Shaping a nanobody against an ASCH domain-containing protein

Our target is an ASCH domain-containing protein from Nocardiaceae. The site lies mostly in the later part of its sequence, where helices and adjoining loops present both nonpolar and charged side chains.

Here is the target: MIFTDRVARGIASGKVTRVFRRWAAPRVRVGTKLHTKAGVVEIVSVDRVDTKDISDDDARAAGEQSLAALSATLRGTELDPVFRIEVRYTGPDERIELSDRADLSELEVGEISSALERLDRASRRGAWTTAVLVAVADNQGCRAAELATLLGREKESLKLDVRKLKNLGLTRSLDVGYEISSRGATYLRTIRSRSPA

And here is the starting nanobody, 115 residues long: QVQLQESGGGLVQPGGSLRLSCAASGSTGPFLLMGWYRQPPGKQREWVATITQNEITNYADSVKGRFAISRDNAKNTVYLQMNDLKPEDTAVYYCNAVGILGLSWGQGTQVTVSS

Computed backbone of the complex, before any changes:
């Protein structure tokens, strides 16, 4: 489930508390936390509704000027049910705040290394985490397709793996491409200083 | 700094075999990832094969079953055994290596498959 930047900012400000989707079945669960550019959004409720029961209050709570505007956002497949999804802002994305920290203790370096080792052991592709992190650091702003070519990887699986590094605060997504975070850069510098010369 | 040097390219007939080598110098191994790439005439560089530090291999579909990547960590060398070569395999072959200090590319070696 993806929000536009306008809707995500509306949720963060409290202006938007409802989102409407037309799906064959629910695609989110109560308690699901979604990461947006404006912060973390939690799913509070998911209710199936008839389109004729969608009100002007629903349109305002969804951040739309009118019921007609809200209706225009729904896909045109009328056979699928409509879900009214209540949402709540739960705070800034801790991954972004974590990624801005430039200093790391020995304990924090060890915790990052342990997390990367777990990811590497879980992968049927073999160890990948440090190689991806180095490639991002050497190719700041590189798009997923270009990064995938550099690493000999399929693009979509690489995007999922880069997201795992982002969840650890080691990379950040740009409007186009990826960059290493301050935390990721410090981590690399630290493990490089433990290597010869 | 890491320096990579490919060798083993040349001219071969279709159905033939070649073995490429790429030796790394100037860094302490082992490398996190080593790989082979190729640039066919008039085309962009494309991925061929990679091998991890744990020797897990991955191949492009176009070379699966014909090419084998391997590495010798004691020599900091990666190999590409190319069997059943086809005209479409004609390219400049590049190795790369990803170490903790960065990503490095070799200068390339020409492979030509022609009758």
């Amino acid at each position: 489930m993806i929000f536009t930047d306008r809707v995500a900012r509306g949720i963060a400000s409290g202006k938007v508390t409802r989102v409407f989707r037309r799906w064959a079945a629910p695609r989110v669960r109560v308690g699901t936390k979604l990461h947006t550019k404006a912060g973390v959004v939690e799913i509070v409720s998911v209710d199936r509704v008839d389109t004729k029961d969608i009100s002007d209050d629903d349109a305002r709570a969804a951040g739309e000027q009118s019921l007609a505007a809200l209706s225009a956002t729904l896909r045109g497949t009328e056979l699928d049910p409509v879900f009214r999804i209540e949402v709540r802002y739960t705070g800034p994305d801790e991954r972004i705040e974590l990624s801005d920290r430039a200093d790391l203790s020995e304990l924090e370096v060890g915790e990052i290394s342990s997390a990367l080792e777990r990811l590497d052991r879980a992968s049927r592709r073999g160890a990948w985490t440090t190689a991806v992190l180095v490639a991002v650091a050497d190719n700041q702003g590189c798009r997923a397709a270009e990064l995938a070519t550099l690493l000999g990887r399929e693009k979509e699986s690489l995007k999922l793996d880069v997201r795992k590094l982002k969840n650890l605060g080691l990379t950040r997504s740009l409007d186009v491409g990826y960059e290493i975070s301050s935390r990721g850069a410090t981590y690399l510098r630290t493990i490089r200083s433990r290597s010869p010369a | 700094q890491v320096q990579l040097q490919e060798s083993g390219g040349g001219l071969v007939q279709p159905g033939g075999s070649l073995r490429l080598s790429c030796a790394a110098s100037g860094s302490t191994g082992p490398f996190l990832l080593m790989g082979w790439y190729r640039q066919p005439p008039g085309k962009q560089r494309e991925w061929v094969a990679t091998i991890t530090q744990n020797e897990i291999t991955n191949y492009a579909d176009s070379v699966k079953g014909r090419f084998a990547i391997s590495r010798d960590n004691a020599k900091n060398t990666v190999y590409l055994q190319m069997n059943d070569l086809k005209p479409e395999d004609t390219a400049v072959y590049y190795c790369n290596a990803v170490g903790i200090l960065g990503l490095s590319w070799g200068q390339g070696t020409q492979v030509t498959v022609s009758s």

Numbering runs sequentially along each chain, without an antibody scheme. Every structure and binding outcome here is a prediction, with no measured affinity behind it. Each variant is built on the best design so far, the incumbent, and compared with it. Swaps are always in the nanobody.

We begin with Thr50Ser and Asn54Leu in CDR2, plus Gly102Gln in CDR3. The old residues only graze the target: Thr50 at Leu151 and Gly152, Asn54 at Ala127, and Gly102 at Val134, Asp138 and Arg192. The predicted effect on binding is strongly negative. The variant has no reliable pose, so we cannot read its contacts or single out one swap.

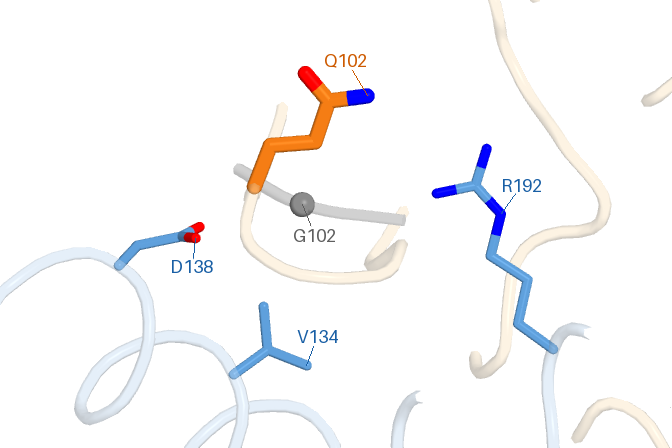
Gly102Gln near the target's Val134, Asp138 and Arg192, with the old side chain gray, the new one orange and target residues blue. The close-ups each come from a single predicted structure, whose polar contacts are dashed; the text follows the consensus of the predictions, so the two can differ.

Consider Leu103Asn in CDR3, where the leucine's backbone hydrogen-bonds to the target's Asp138. The predicted outcome is a large loss of affinity, and again no dependable pose emerges. Asparagine has the same backbone to offer, so the side chain presumably matters, and a small polar one may suit this spot poorly.

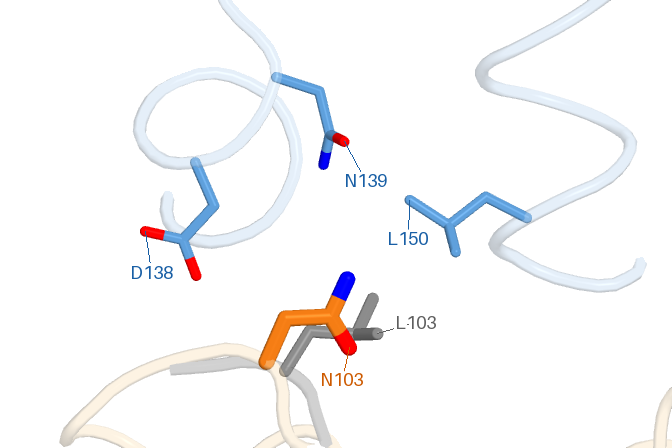
Leu103Asn beside the target's Asp138, Asn139 and Leu150.

Also in CDR3 is Leu101Phe, replacing a leucine that rests against the target's Arg192. The likely effect is that binding gets stronger. Phenylalanine keeps that contact and, in this model, reaches the target's Ser195. A flat aromatic ring is plausibly a good partner for arginine's long chain and charged tip. This becomes the incumbent.

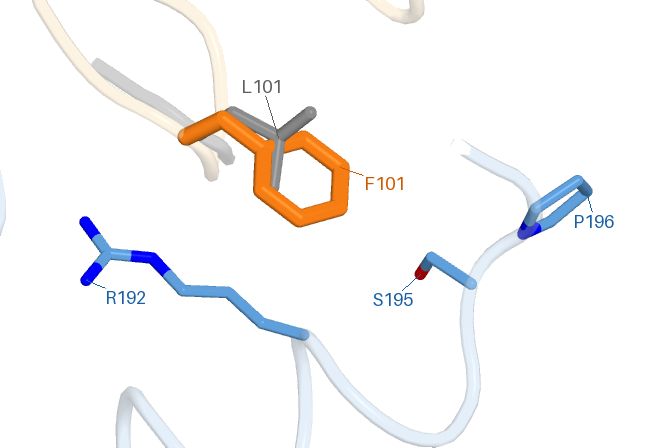
Leu101Phe with the target's Arg192, Ser195 and Pro196.

Now take Thr52Asn in CDR2 with Gly99Asp and Leu103Ile in CDR3. Thr52 brushes the target's Arg125, Gly99 brushes its Val134, and Leu103 makes the backbone bond to Asp138. Together they yield a binder predicted to grip more firmly than the incumbent.

Asn52 hydrogen-bonds to the backbone of Arg125, while the nanobody's Gln53 now leans on the target's Ala127 and its Asn54 bonds to that alanine's backbone. Ile103 keeps the Asp138 bond and adds nonpolar contact with the target's Ala135 and Leu150. Asp99 remains marginal. Better CDR2 bonding and snugger CDR3 packing could both contribute, but we cannot divide the credit. All three swaps carry forward.

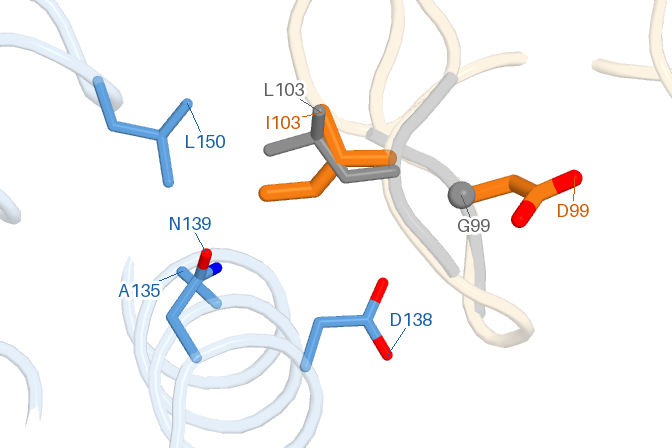
Leu103Ile and Gly99Asp, shown with the target's Ala135, Asp138, Asn139 and Leu150.

With Ile100Tyr, we change a CDR3 residue that lies against the target's Ile191 and Arg192 and bonds to the latter through its own backbone. The computed effect on binding is negative. Tyrosine keeps the bond and the Ile191 contact, but trades packing against Arg192 for the target's Thr130 and Ser195. Elsewhere, the nanobody's Asn52 takes over the Ala127 bond from Asn54, and its Asn96 gains one to Leu150's backbone. The larger ring may be nudging the whole binder into a less favorable fit.

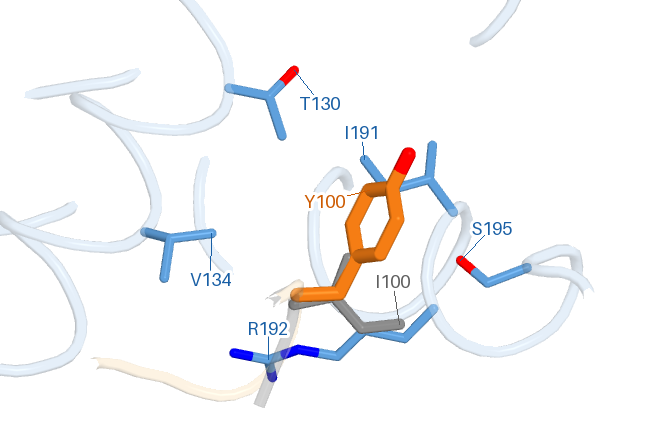
Ile100Tyr, with the old binder laid onto the new pose, near the target's Thr130, Val134, Ile191, Arg192 and Ser195.

In CDR2, Asn54His replaces the asparagine bonded to the backbone of the target's Ala127. The prediction is a loss of affinity. Histidine hardly reaches Ala127, the nanobody's Gln53 loses its contact there, and Ile103 parts from the target's Leu150. The ring probably cannot reproduce the bonding geometry of the compact amide.

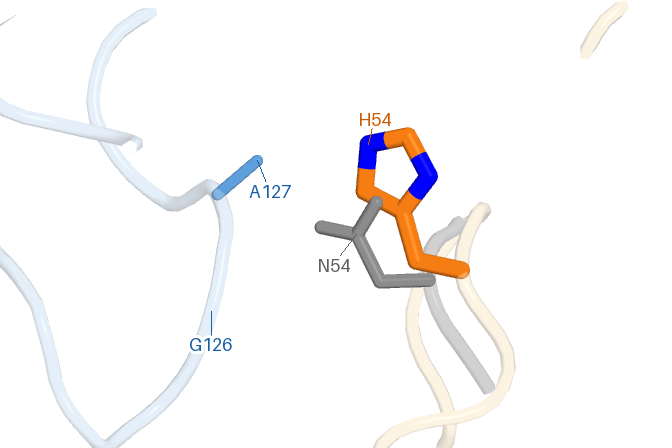
Asn54His beside the target's Gly126 and Ala127.

Our next variant combines Leu32Ile in CDR1 with Ile100Val and Ile103Arg. On the target, Leu32 covers Thr130 and Ala131, Ile100 meets Ile191 and Arg192, and Ile103 meets Ala135, Leu150 and Asp138. The likely effect is that binding gets much weaker.

Ile32 keeps both partners, but the shorter Val100 loses Ile191. Arg103 touches Leu150 and bonds to its backbone, yet gives up Ala135 and the Asp138 bond. The nanobody's Val98 also lifts away from the target's Ala131 and Val134. Eroded nonpolar packing along CDR3 is a reasonable explanation, though no swap is isolated.

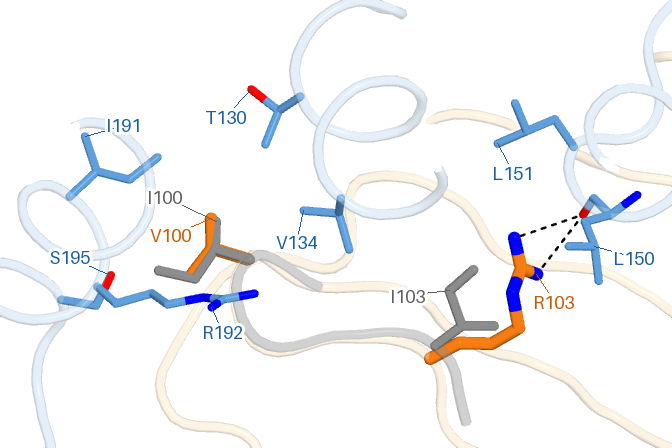
Ile100Val and Ile103Arg among the target's Thr130, Val134, Leu150, Leu151, Ile191, Arg192 and Ser195.

Turn to Leu33Ala in CDR1, where leucine sits against the target's Leu151. This yields a binder expected to hold less firmly than the incumbent. Alanine makes no lasting contact with the target, presumably because a methyl group is too short to reach.

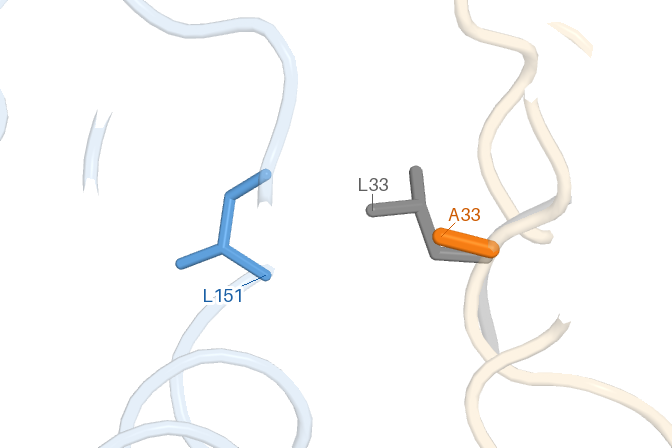
Leu33Ala opposite the target's Leu151.

Leu33Tyr changes that same partner of Leu151. Its modelled effect on binding is negative. Tyrosine retains Leu151 and adds the target's Ala131, but the nanobody's Val98 loses its own contact with that alanine. Taken with Leu33Ala, this suggests a space sized for leucine, where a larger residue competes with its neighbors.

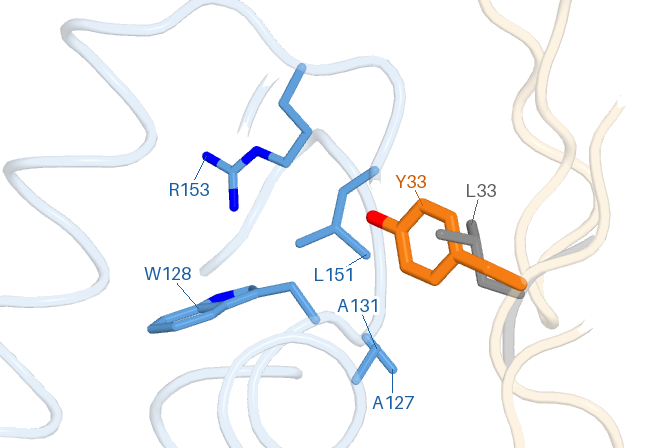
Leu33Tyr with the target's Ala127, Trp128, Ala131, Leu151 and Arg153.

Back in CDR3, Phe101Ile replaces the ring lying against the target's Arg192. The predicted outcome is a loss of affinity. Isoleucine still touches Arg192 and even adds a bond to it through its backbone, while Ile103 loses the target's Leu150. Both leucine and isoleucine now trail phenylalanine, which suggests that the aromatic face is what counts.

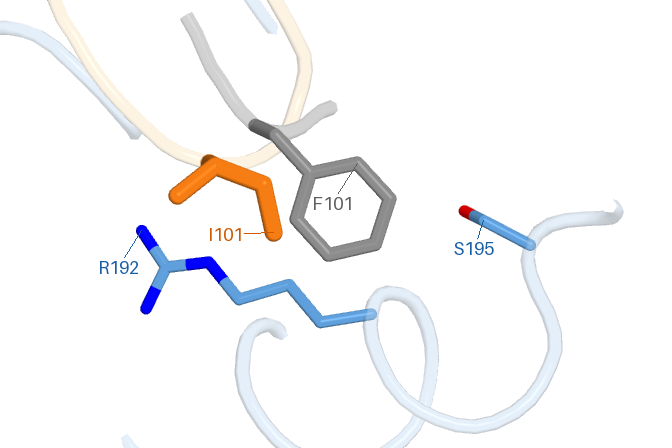
Phe101Ile near the target's Arg192 and Ser195.

Thr57Pro alters a CDR2 residue with no persistent target contact. The likely effect is that binding gets stronger. Proline makes no steady contact either, so contacts do not explain the result. Its ring restricts the backbone and might hold CDR2 in a useful shape, but that is conjecture. This is our new incumbent.

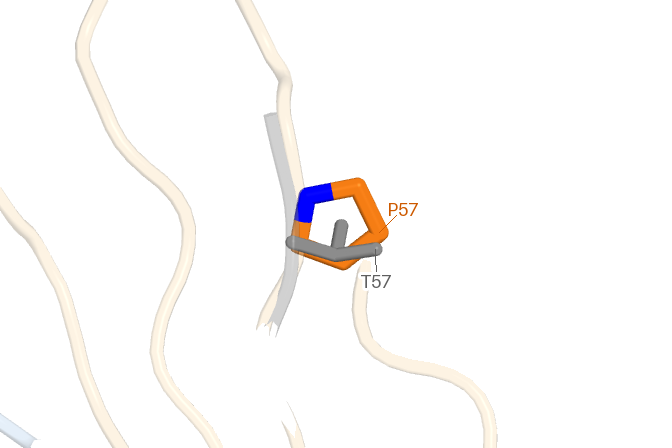
Thr57Pro, with the old binder laid onto the new pose and no target residue close enough to draw.

Ile100Glu returns us to the isoleucine against the target's Ile191 and Arg192. It yields a binder predicted to grip less firmly. Glutamate keeps the backbone bond and the packing with Arg192, but loses Ile191, and no salt bridge appears. A nearby opposite charge seemingly does not make up for the missing nonpolar contact.

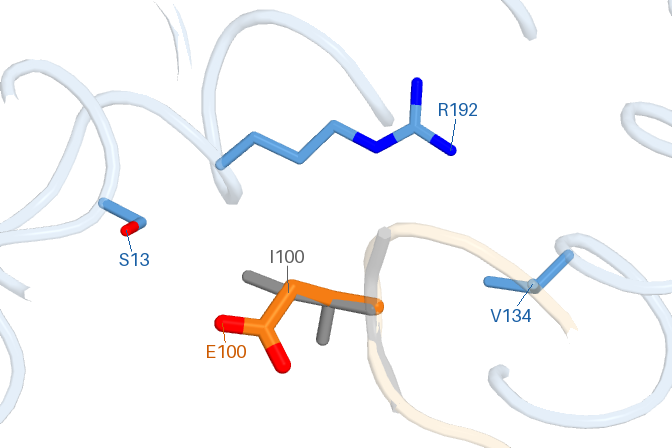
Ile100Glu, with the old binder laid onto the new pose, near the target's Ser13, Val134 and Arg192.

Thr50Lys changes the CDR2 threonine that skims the target's Leu151 and Gly152. The computed effect on binding is negative. Lysine presses against both, but the nanobody's Asn58 loses a hydrogen bond to Gly152's backbone. The long, charged side chain may crowd this edge of the interface.

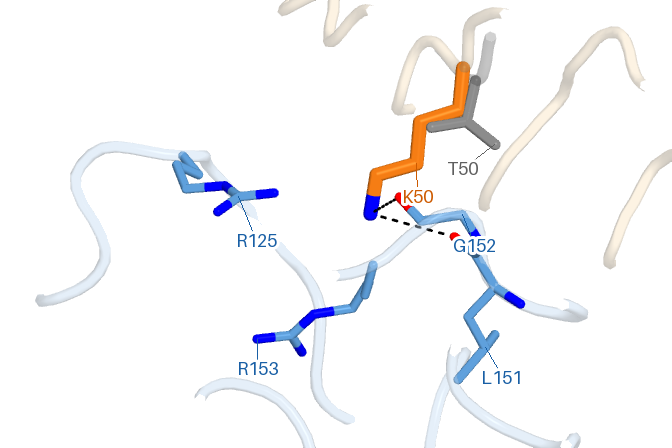
Thr50Lys with the target's Arg125, Leu151, Gly152 and Arg153.

Nearby, Ile56Pro replaces a residue resting on the target's Arg125. The prediction is a loss of affinity. Proline has no steady target contact, and the nanobody's Gln53 and Asn54 let go of Ala127 while Asn58 loses its Gly152 bond. Such widespread losses suggest that proline here, directly before Pro57, distorts CDR2.

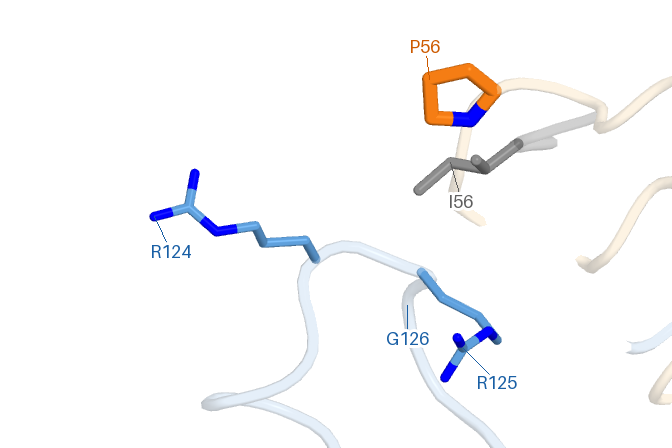
Ile56Pro beside the target's Arg124, Arg125 and Gly126.

Then there is Asn58Phe, at the CDR2 asparagine bonded to the backbone of the target's Gly152. Binding is expected to get neither appreciably stronger nor weaker. Phenylalanine gives up the bond and settles against the target's Arg125, which the nanobody's Ile56 no longer contacts. The gains and losses appear to cancel, and the incumbent stays.

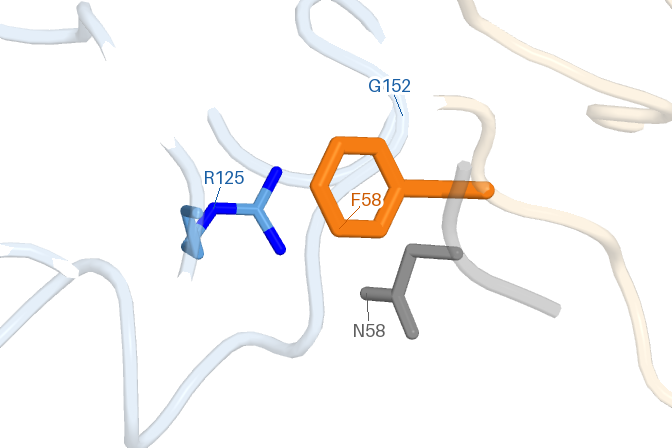
Asn58Phe with the target's Arg125 and Gly152.

The best design overall therefore carries Thr52Asn, Thr57Pro, Gly99Asp, Leu101Phe and Leu103Ile. It is predicted to bind far better than the starting nanobody, and its interface is modelled with confidence.

Here is its sequence: QVQLQESGGGLVQPGGSLRLSCAASGSTGPFLLMGWYRQPPGKQREWVATINQNEIPNYADSVKGRFAISRDNAKNTVYLQMNDLKPEDTAVYYCNAVDIFGISWGQGTQVTVSS

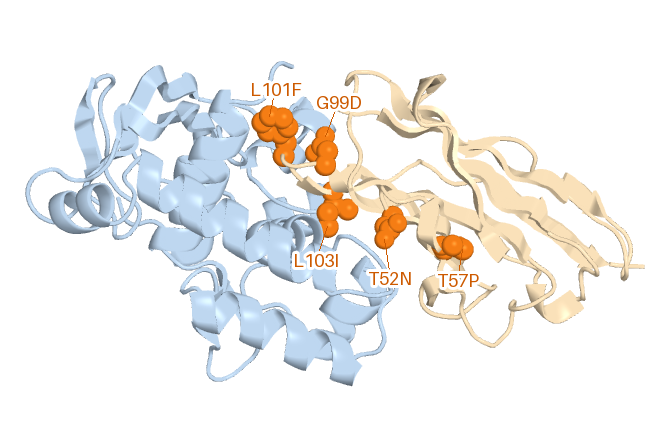
The whole final complex, with the target pale blue, the binder pale orange and the side chains that differ from the start as orange spheres.

So what does this target want? Against its helices, the predictions favor well-sized nonpolar side chains: the nanobody's Leu33 on Leu151, Ile100 on Ile191 and Arg192, and Ile103 on Ala135 and Leu150. The nanobody's Leu32 and Val98, neither tested alone, cover the patch around the target's Ala131. They also favor an aromatic residue at binder position 101 against Arg192, and keep the backbone bonds from positions 100 and 103 to Arg192 and Asp138. In the framework, the untested Tyr37 and Trp47 meet the target from Thr149 to Gly152.

Along the target's loop from Arg125 to Ala127, the predictions favor compact amides at binder positions 52 and 54 that bond to its backbone, although Asn52 is never tested alone. They favor isoleucine at 56 and proline at 57, while 58 accepts asparagine or phenylalanine.

They disfavor alanine or tyrosine at binder position 33, tyrosine or glutamate at 100, asparagine at 103, lysine at 50, histidine at 54 and proline at 56. Throughout, a new contact is worth judging by what it costs the residues around it.